# Reading a minibinder's interface with a Bacillales triphosphatase

The starting design is a 65-residue, three-helix minibinder set against a probable inosine/xanthosine triphosphatase from Bacillales.

Target sequence: MKIAVGSKNPAKVQAVRDVYEEAEIISLQVESGVSEQPFSDEETMEGAMTRARNCLVNSDAEIGIGLEGGVVKMKQGLFLCNWGAMATRDGSVFIAGGARVPLPDIVAGKLLRGEELGPVMDAFTKQTNISKKEGAIGVFTNERITRSDMFLHIMWMLAGQHEYELKI

Starting binder sequence: QPSTSNEWLNDAPGPGQDPFSPAGLRRRAPLLIAQIRRAAERGEDPEIIRAIARRLESVLREMAQ

The predicted pose of the binder on its target:
Amino acid sequence: MKIAVGSKNPAKVQAVRDVYEEAEIISLQVESGVSEQPFSDEETMEGAMTRARNCLVNSDAEIGIGLEGGVVKMKQGLFLCNWGAMATRDGSVFIAGGARVPLPDIVAGKLLRGEELGPVMDAFTKQTNISKKEGAIGVFTNERITRSDMFLHIMWMLAGQHEYELKI
Amino acid sequence: QPSTSNEWLNDAPGPGQDPFSPAGLRRRAPLLIAQIRRAAERGEDPEIIRAIARRLESVLREMAQ
Repeated sequence: MKIAVGSKNPAKVQAVRDVYEEAEIISLQVESGVSEQPFSDEETMEGAMTRARNCLVNSDAEIGIGLEGGVVKMKQGLFLCNWGAMATRDGSVFIAGGARVPLPDIVAGKLLRGEELGPVMDAFTKQTNISKKEGAIGVFTNERITRSDMFLHIMWMLAGQHEYELKI
Repeated sequence: QPSTSNEWLNDAPGPGQDPFSPAGLRRRAPLLIAQIRRAAERGEDPEIIRAIARRLESVLREMAQ
């Protein structure tokens, strides 16, 4: 079985390998069709789904996987959000939502004023002397949750849905 | 060089995919316009729509430089 991941990100690729140990895993740089800073669950989910579908368009893989991060506004503020999608050649699409954590008010306020997350996080982590190794999720969870933890959780939910669908 | 939103959320940009390059800015402007339209169609909070619009204004100013 050949599976394509719609990202070159090592943490995303490794999460797929950890779940599908017997599969041939290939990675592709594909378009998400959304902003590099998705601003809702629906937009982030669409990014994941588009990556998964583009894997099937641009390869001979049997399964395409997309993983996308973004932010979402909730009553309690702005939150990180993460989505994954799995597309199969028979037209099935499986979707799973990942972790949510709030952004600090100073970060959220800057994003709402139109600032780019990248420079905002650069300044925030420099001022607070926090590592950026594990991305935004690592910063806001004090590295209790890594990029790998985040993507692996989503990948198990996708694999579980696929396995469940095969049973029924 | 400043980090990208993608580095913090998703992927590092590859060669020719730098969102702050002239080519990156030209690619992003239509995506931001589509982002505003889709947010409006979904009935998203006006504060989010305004945030995306402010982002688009910043991109257009950078393209003019």

On the binder's first helix, W8 nestles among target residues including M121, T125 and V139, while L9 rests against target Q37, G69, G70 and L117. The second helix makes mostly polar contacts, including a salt bridge from R28 to target E116. The third lays I48, A51 and I52 against target F39, with charged side chains on either side reaching target K73 and E116.

All structures here are modelled, and each binding outcome is a prediction drawn from them rather than a measurement. Swaps always refer to the binder, and target residues are marked as such.

## The third helix and its polar surroundings

The first mutant is A51N, and predicted binding is much weaker. The original alanine presses its methyl group against target F39 and L112. With asparagine, the binder cannot be placed reliably, so there are no new contacts to inspect. A larger, polar amide probably fits poorly against this hydrophobic pair.

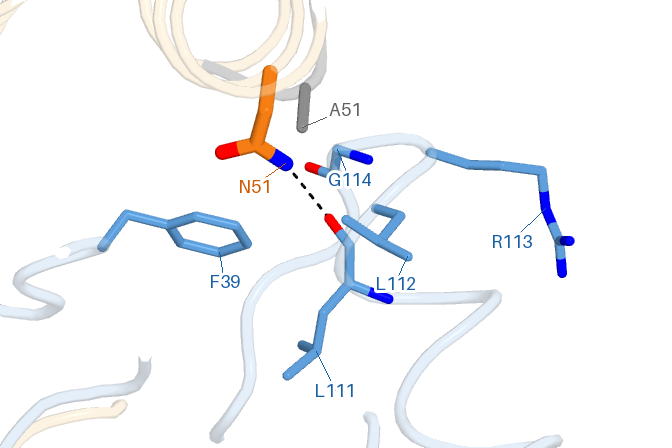
A51N beside target F39 and L112, with the old side chain gray, the new one orange and target residues blue. These views use one predicted model apiece and draw its polar contacts as dashes; the discussion ignores those that don't recur across predictions.

E7Q/E47R/R55Q leaves predicted binding about the same. Position 7 keeps its backbone hydrogen bond to target R147. R47 replaces a salt bridge to target K73 with a close approach of two positive charges. Q55 gives up hydrogen bonds and the salt bridge to target E116, but lies against target G114 and E116. These salt bridges seem dispensable in this combination. The starting design remains the best so far.

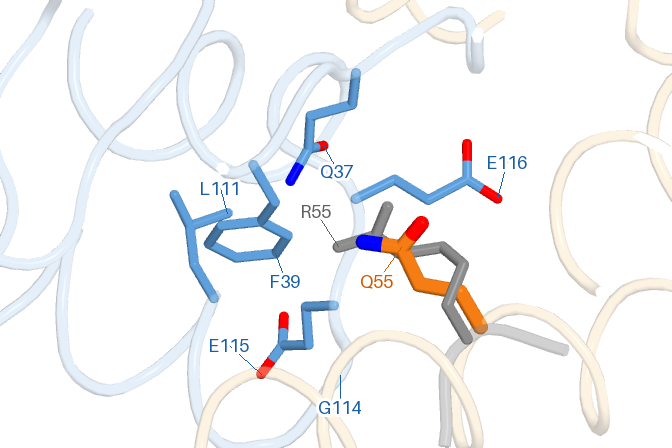
R55Q with target Q37, G114, E115 and E116.

With D11Y/D45E, predicted binding is again essentially unchanged. In the loop after the first helix, Y11 trades aspartate's polar links to target S7 and K12 for packing against target G135, R147, M150 and F151. E45 only grazes target K73, losing the salt bridge that D45 makes. Gains and losses may cancel, and neither swap is kept.

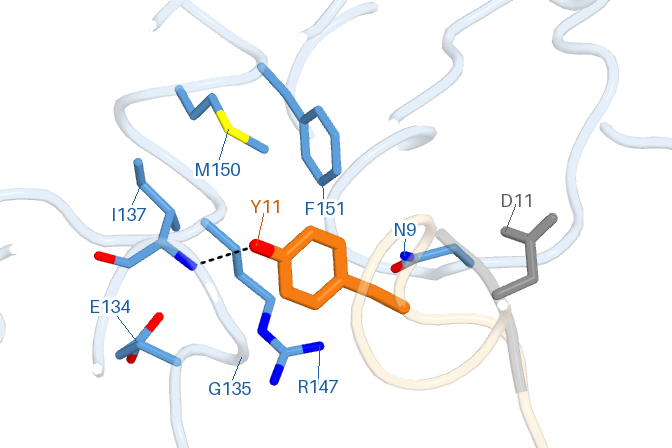
D11Y near target R147, M150 and F151.

V59I makes predicted binding stronger, giving a new best design so far. Both valine and isoleucine merely brush target E116 from late in the third helix, so the contacts do not explain the gain. Isoleucine's greater tendency to form a helix could contribute.

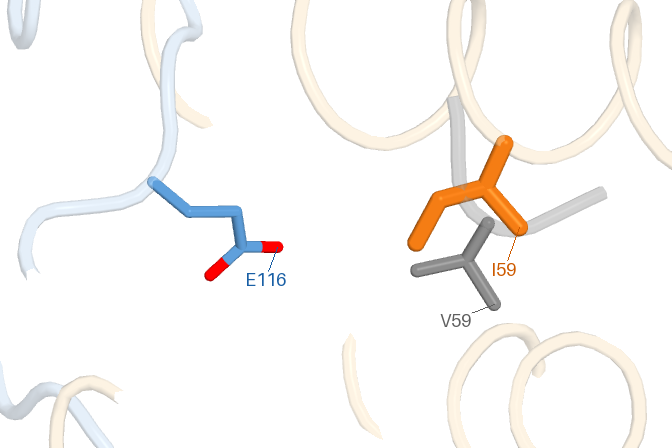
V59I and target E116.

Adding G14P/S58K strengthens predicted binding further, and both swaps carry forward. On the third helix, the long lysine reaches target G114, where serine has no lasting contact. Loop position 14 has no persistent target partner before or after, though proline may stiffen the loop. Either swap could be responsible.

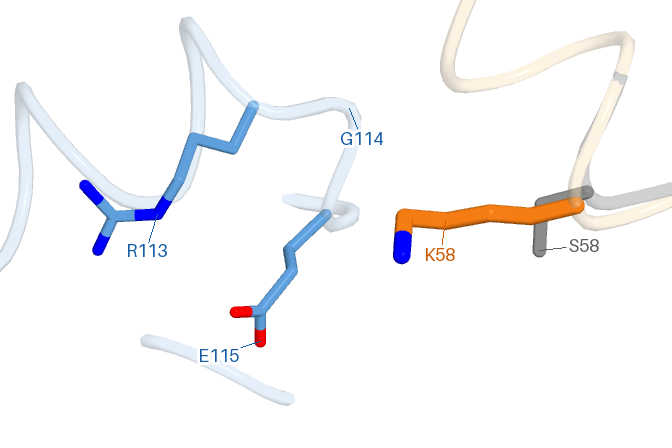
S58K alongside target R113, G114 and E115.

## The N-terminal segment and the patch around target F39

For S3N/I48A, predicted binding is much weaker than for the best design so far. Near the N terminus, N3 retains a backbone hydrogen bond to target D122 but lacks the one from serine's hydroxyl. A48 still touches target F39 but no longer reaches target K73. Both losses are plausible causes, and this mutant cannot separate them.

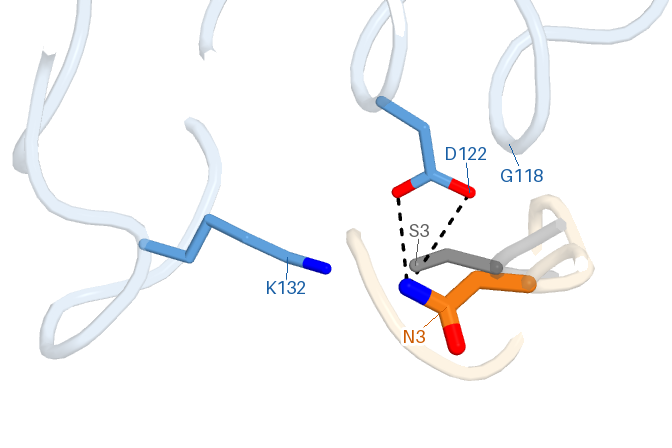
S3N with target G118, D122 and K132.

The single swap E7R also greatly weakens predicted binding. The arginine, on the first helix, gains a salt bridge to target D122 but sits close to the positive target K132. Meanwhile, binder S3 loses its backbone hydrogen bond to target D122, and binder S5 loses its bonds to the backbone of target L117 and G118. The new charge pair apparently does not repay the disturbance around it.

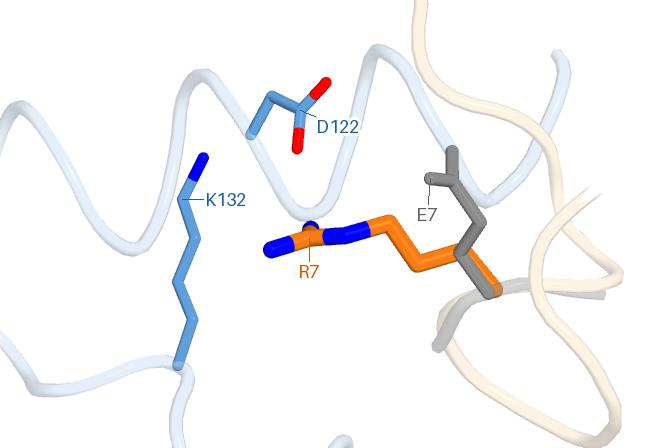
E7R near target D122 and K132.

I48V makes little difference to predicted binding and is not adopted here. Valine is a carbon smaller than isoleucine, yet still meets both target F39 and K73. A compact branched side chain seems sufficient to cover the ring and reach the lysine.

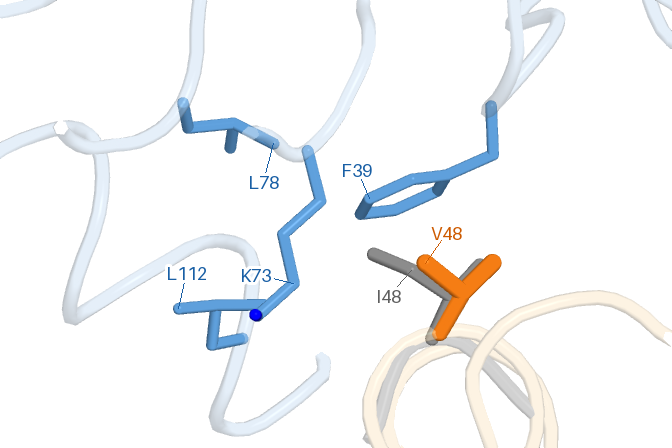
I48V among target F39, K73, L78 and L112.

S3H/E44Y/K58Y gives much weaker predicted binding. H3 hydrogen-bonds to target D122 and K132. In the loop before the third helix, Y44 keeps a hydrogen bond to target S40 and removes a negative charge near target E42. Against these apparent gains, Y58 loses the contact with target G114, and binder D11 loses the salt bridge it has by now formed with target R147. The losses may dominate, but no single swap can be blamed.

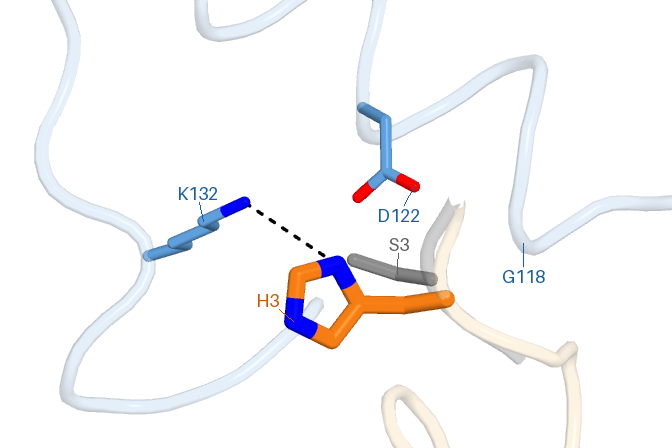
S3H beside target G118, D122 and K132.

In the mutant D11T/I48F/R55I, predicted binding is far weaker. The swaps remove the charge that pairs with target R147, put a bulky ring beside target F39, and shorten the side chain lying along target G114 and E116. No dependable model of the complex emerges, so crowding and lost attraction remain guesses.

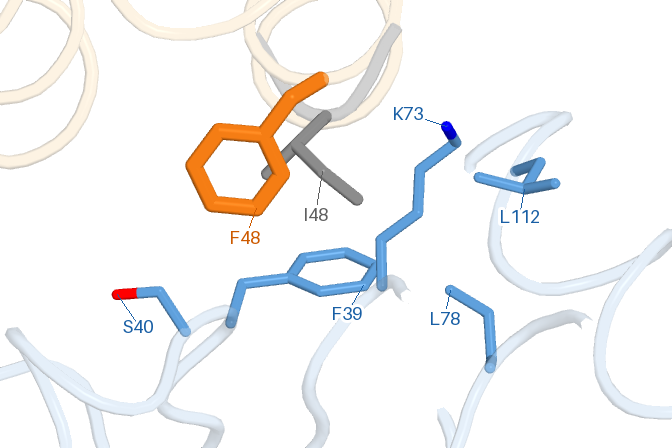
I48F overlaid on the earlier design's pose, with target F39, K73 and L112.

A51D, too, makes predicted binding much weaker. As with asparagine, the binder's placement becomes uncertain. Burying a carboxylate where alanine meets target F39 and L112 would strip it of water without supplying a polar partner, and space is probably short as well.

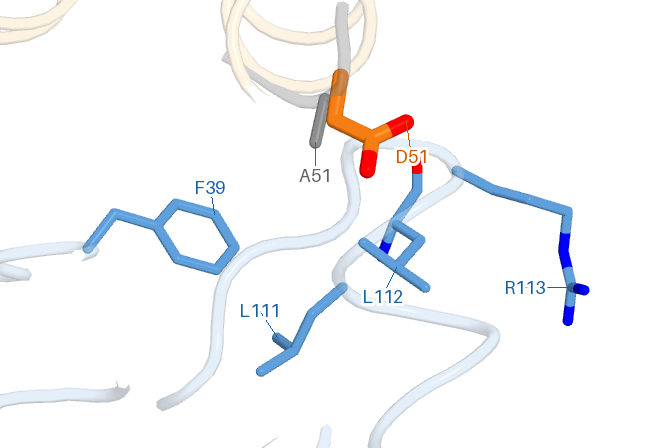
A51D overlaid on the earlier design's pose, near target F39 and L112.

## The second helix and its flanking loops

R28H/E44H leads to much weaker predicted binding. H44 keeps the hydrogen bond to target S40 and rests against target S40 and E42. H28, shorter than arginine and mostly uncharged, loses the salt bridge to target E116. That loss is the more obvious suspect, although neither swap is tested alone.

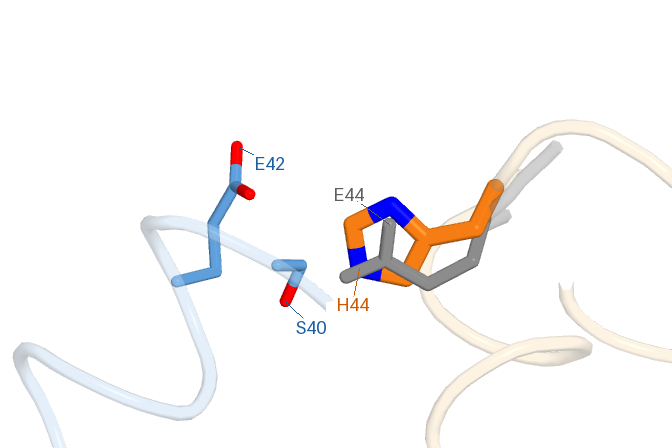
E44H with target S40 and E42.

With F20Y/A40R/I48V, predicted binding is stronger, and all three swaps join the best design so far. Loop residue Y20 lies against target P119, just as phenylalanine does. Position 40, on the second helix, has no lasting target contact either way, and V48 preserves the packing against target F39 and K73. The contacts offer no clear explanation. Because I48V alone is neutral, the gain presumably involves at least one of the other swaps.

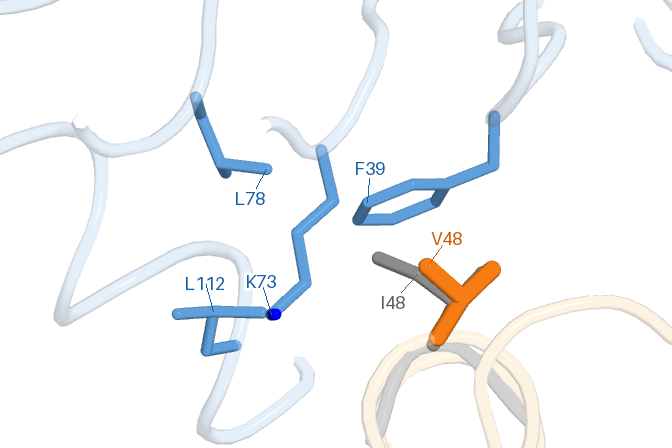
I48V shown against target F39, K73, L78 and L112.

## The hydrophobic face of the third helix

I52V weakens predicted binding. Valine still contacts target F39, but may cover the ring less fully. Contacts also shift on the first helix, where W8 loses its hydrogen bond to the backbone of target G118. The trimming tolerated at binder position 48 thus carries a cost one helical turn away.

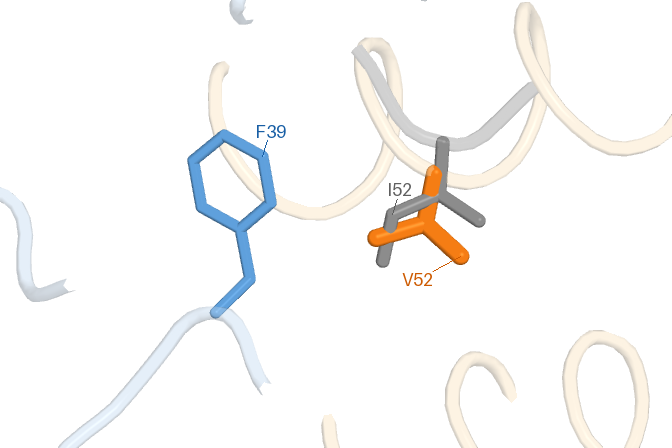
I52V beside target F39.

For A12P/V48I, predicted binding is weaker as well. P12 settles against target N9, which alanine only skims, and I48 keeps the same partners as valine. Binder W8, however, loses hydrogen bonds to target G118 and D122. Since isoleucine and valine perform alike at position 48 in the earlier comparison, proline may be straining the loop after the first helix, though that remains an inference.

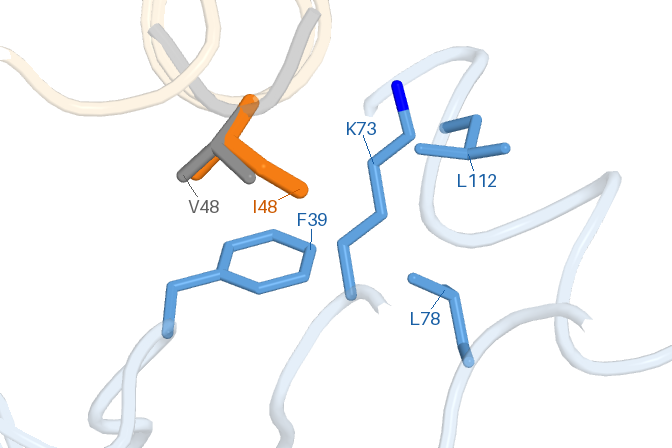
V48I with target F39, K73, L78 and L112.

R38K/A51M results in much weaker predicted binding. On the second helix, K38 gains a hydrogen bond to the backbone of target G33, while M51 reaches target L111 in addition to F39 and L112. Yet binder S5 loses its hydrogen bonds to the backbone of target L117 and G118. Methionine may wedge the surfaces apart, which would fit the other replacements of A51, but R38K could also contribute.

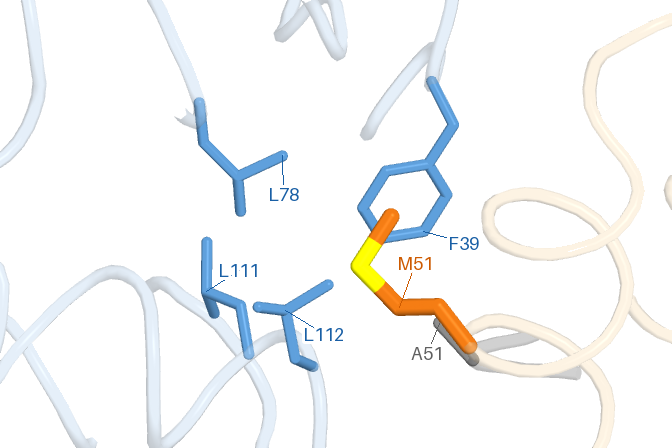
A51M among target F39, L78, L111 and L112.

## The whole interface

The best design overall carries G14P/F20Y/A40R/I48V/S58K/V59I. Its predicted binding is much stronger than that of the starting design, and its interface is modelled with confidence.

Final binder sequence: QPSTSNEWLNDAPPPGQDPYSPAGLRRRAPLLIAQIRRARERGEDPEVIRAIARRLEKILREMAQ

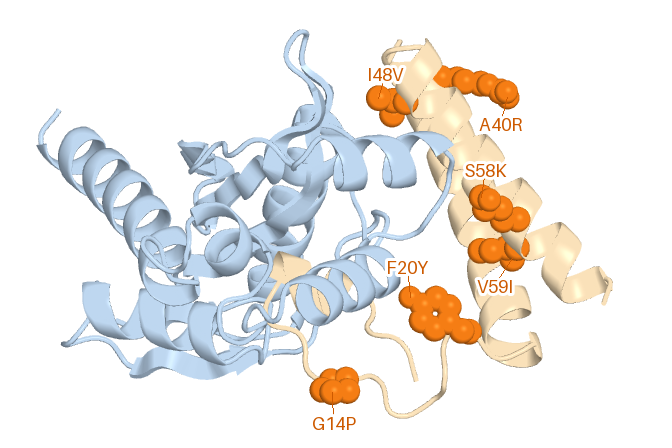
The final complex, with the target pale blue, the binder pale orange and side chains that differ from the start as orange spheres.

The predictions favor a binder that packs against two regions of this target. At the first, aromatic W8 and aliphatic L9 supply the packing, while the small hydroxyl-bearing S3 and S5 hydrogen-bond to target D122 and the backbone around target G118. W8, L9 and S5 are never swapped, so their importance is inferred from contacts. At the second, target F39 is best matched by closely sized nonpolar side chains: valine or isoleucine at binder position 48, alanine at 51 and isoleucine at 52.

Around these regions, the predictions favor isoleucine at binder position 59 and, less certainly, arginine at 28 facing target E116. P14 with K58, and Y20 with R40 and V48, are supported as groups. The clearest things to avoid are a larger or polar residue at binder position 51, arginine at 7 and shortening to valine at 52. An added contact offers no assurance of stronger predicted binding, particularly when the first helix loses hydrogen bonds at the same time.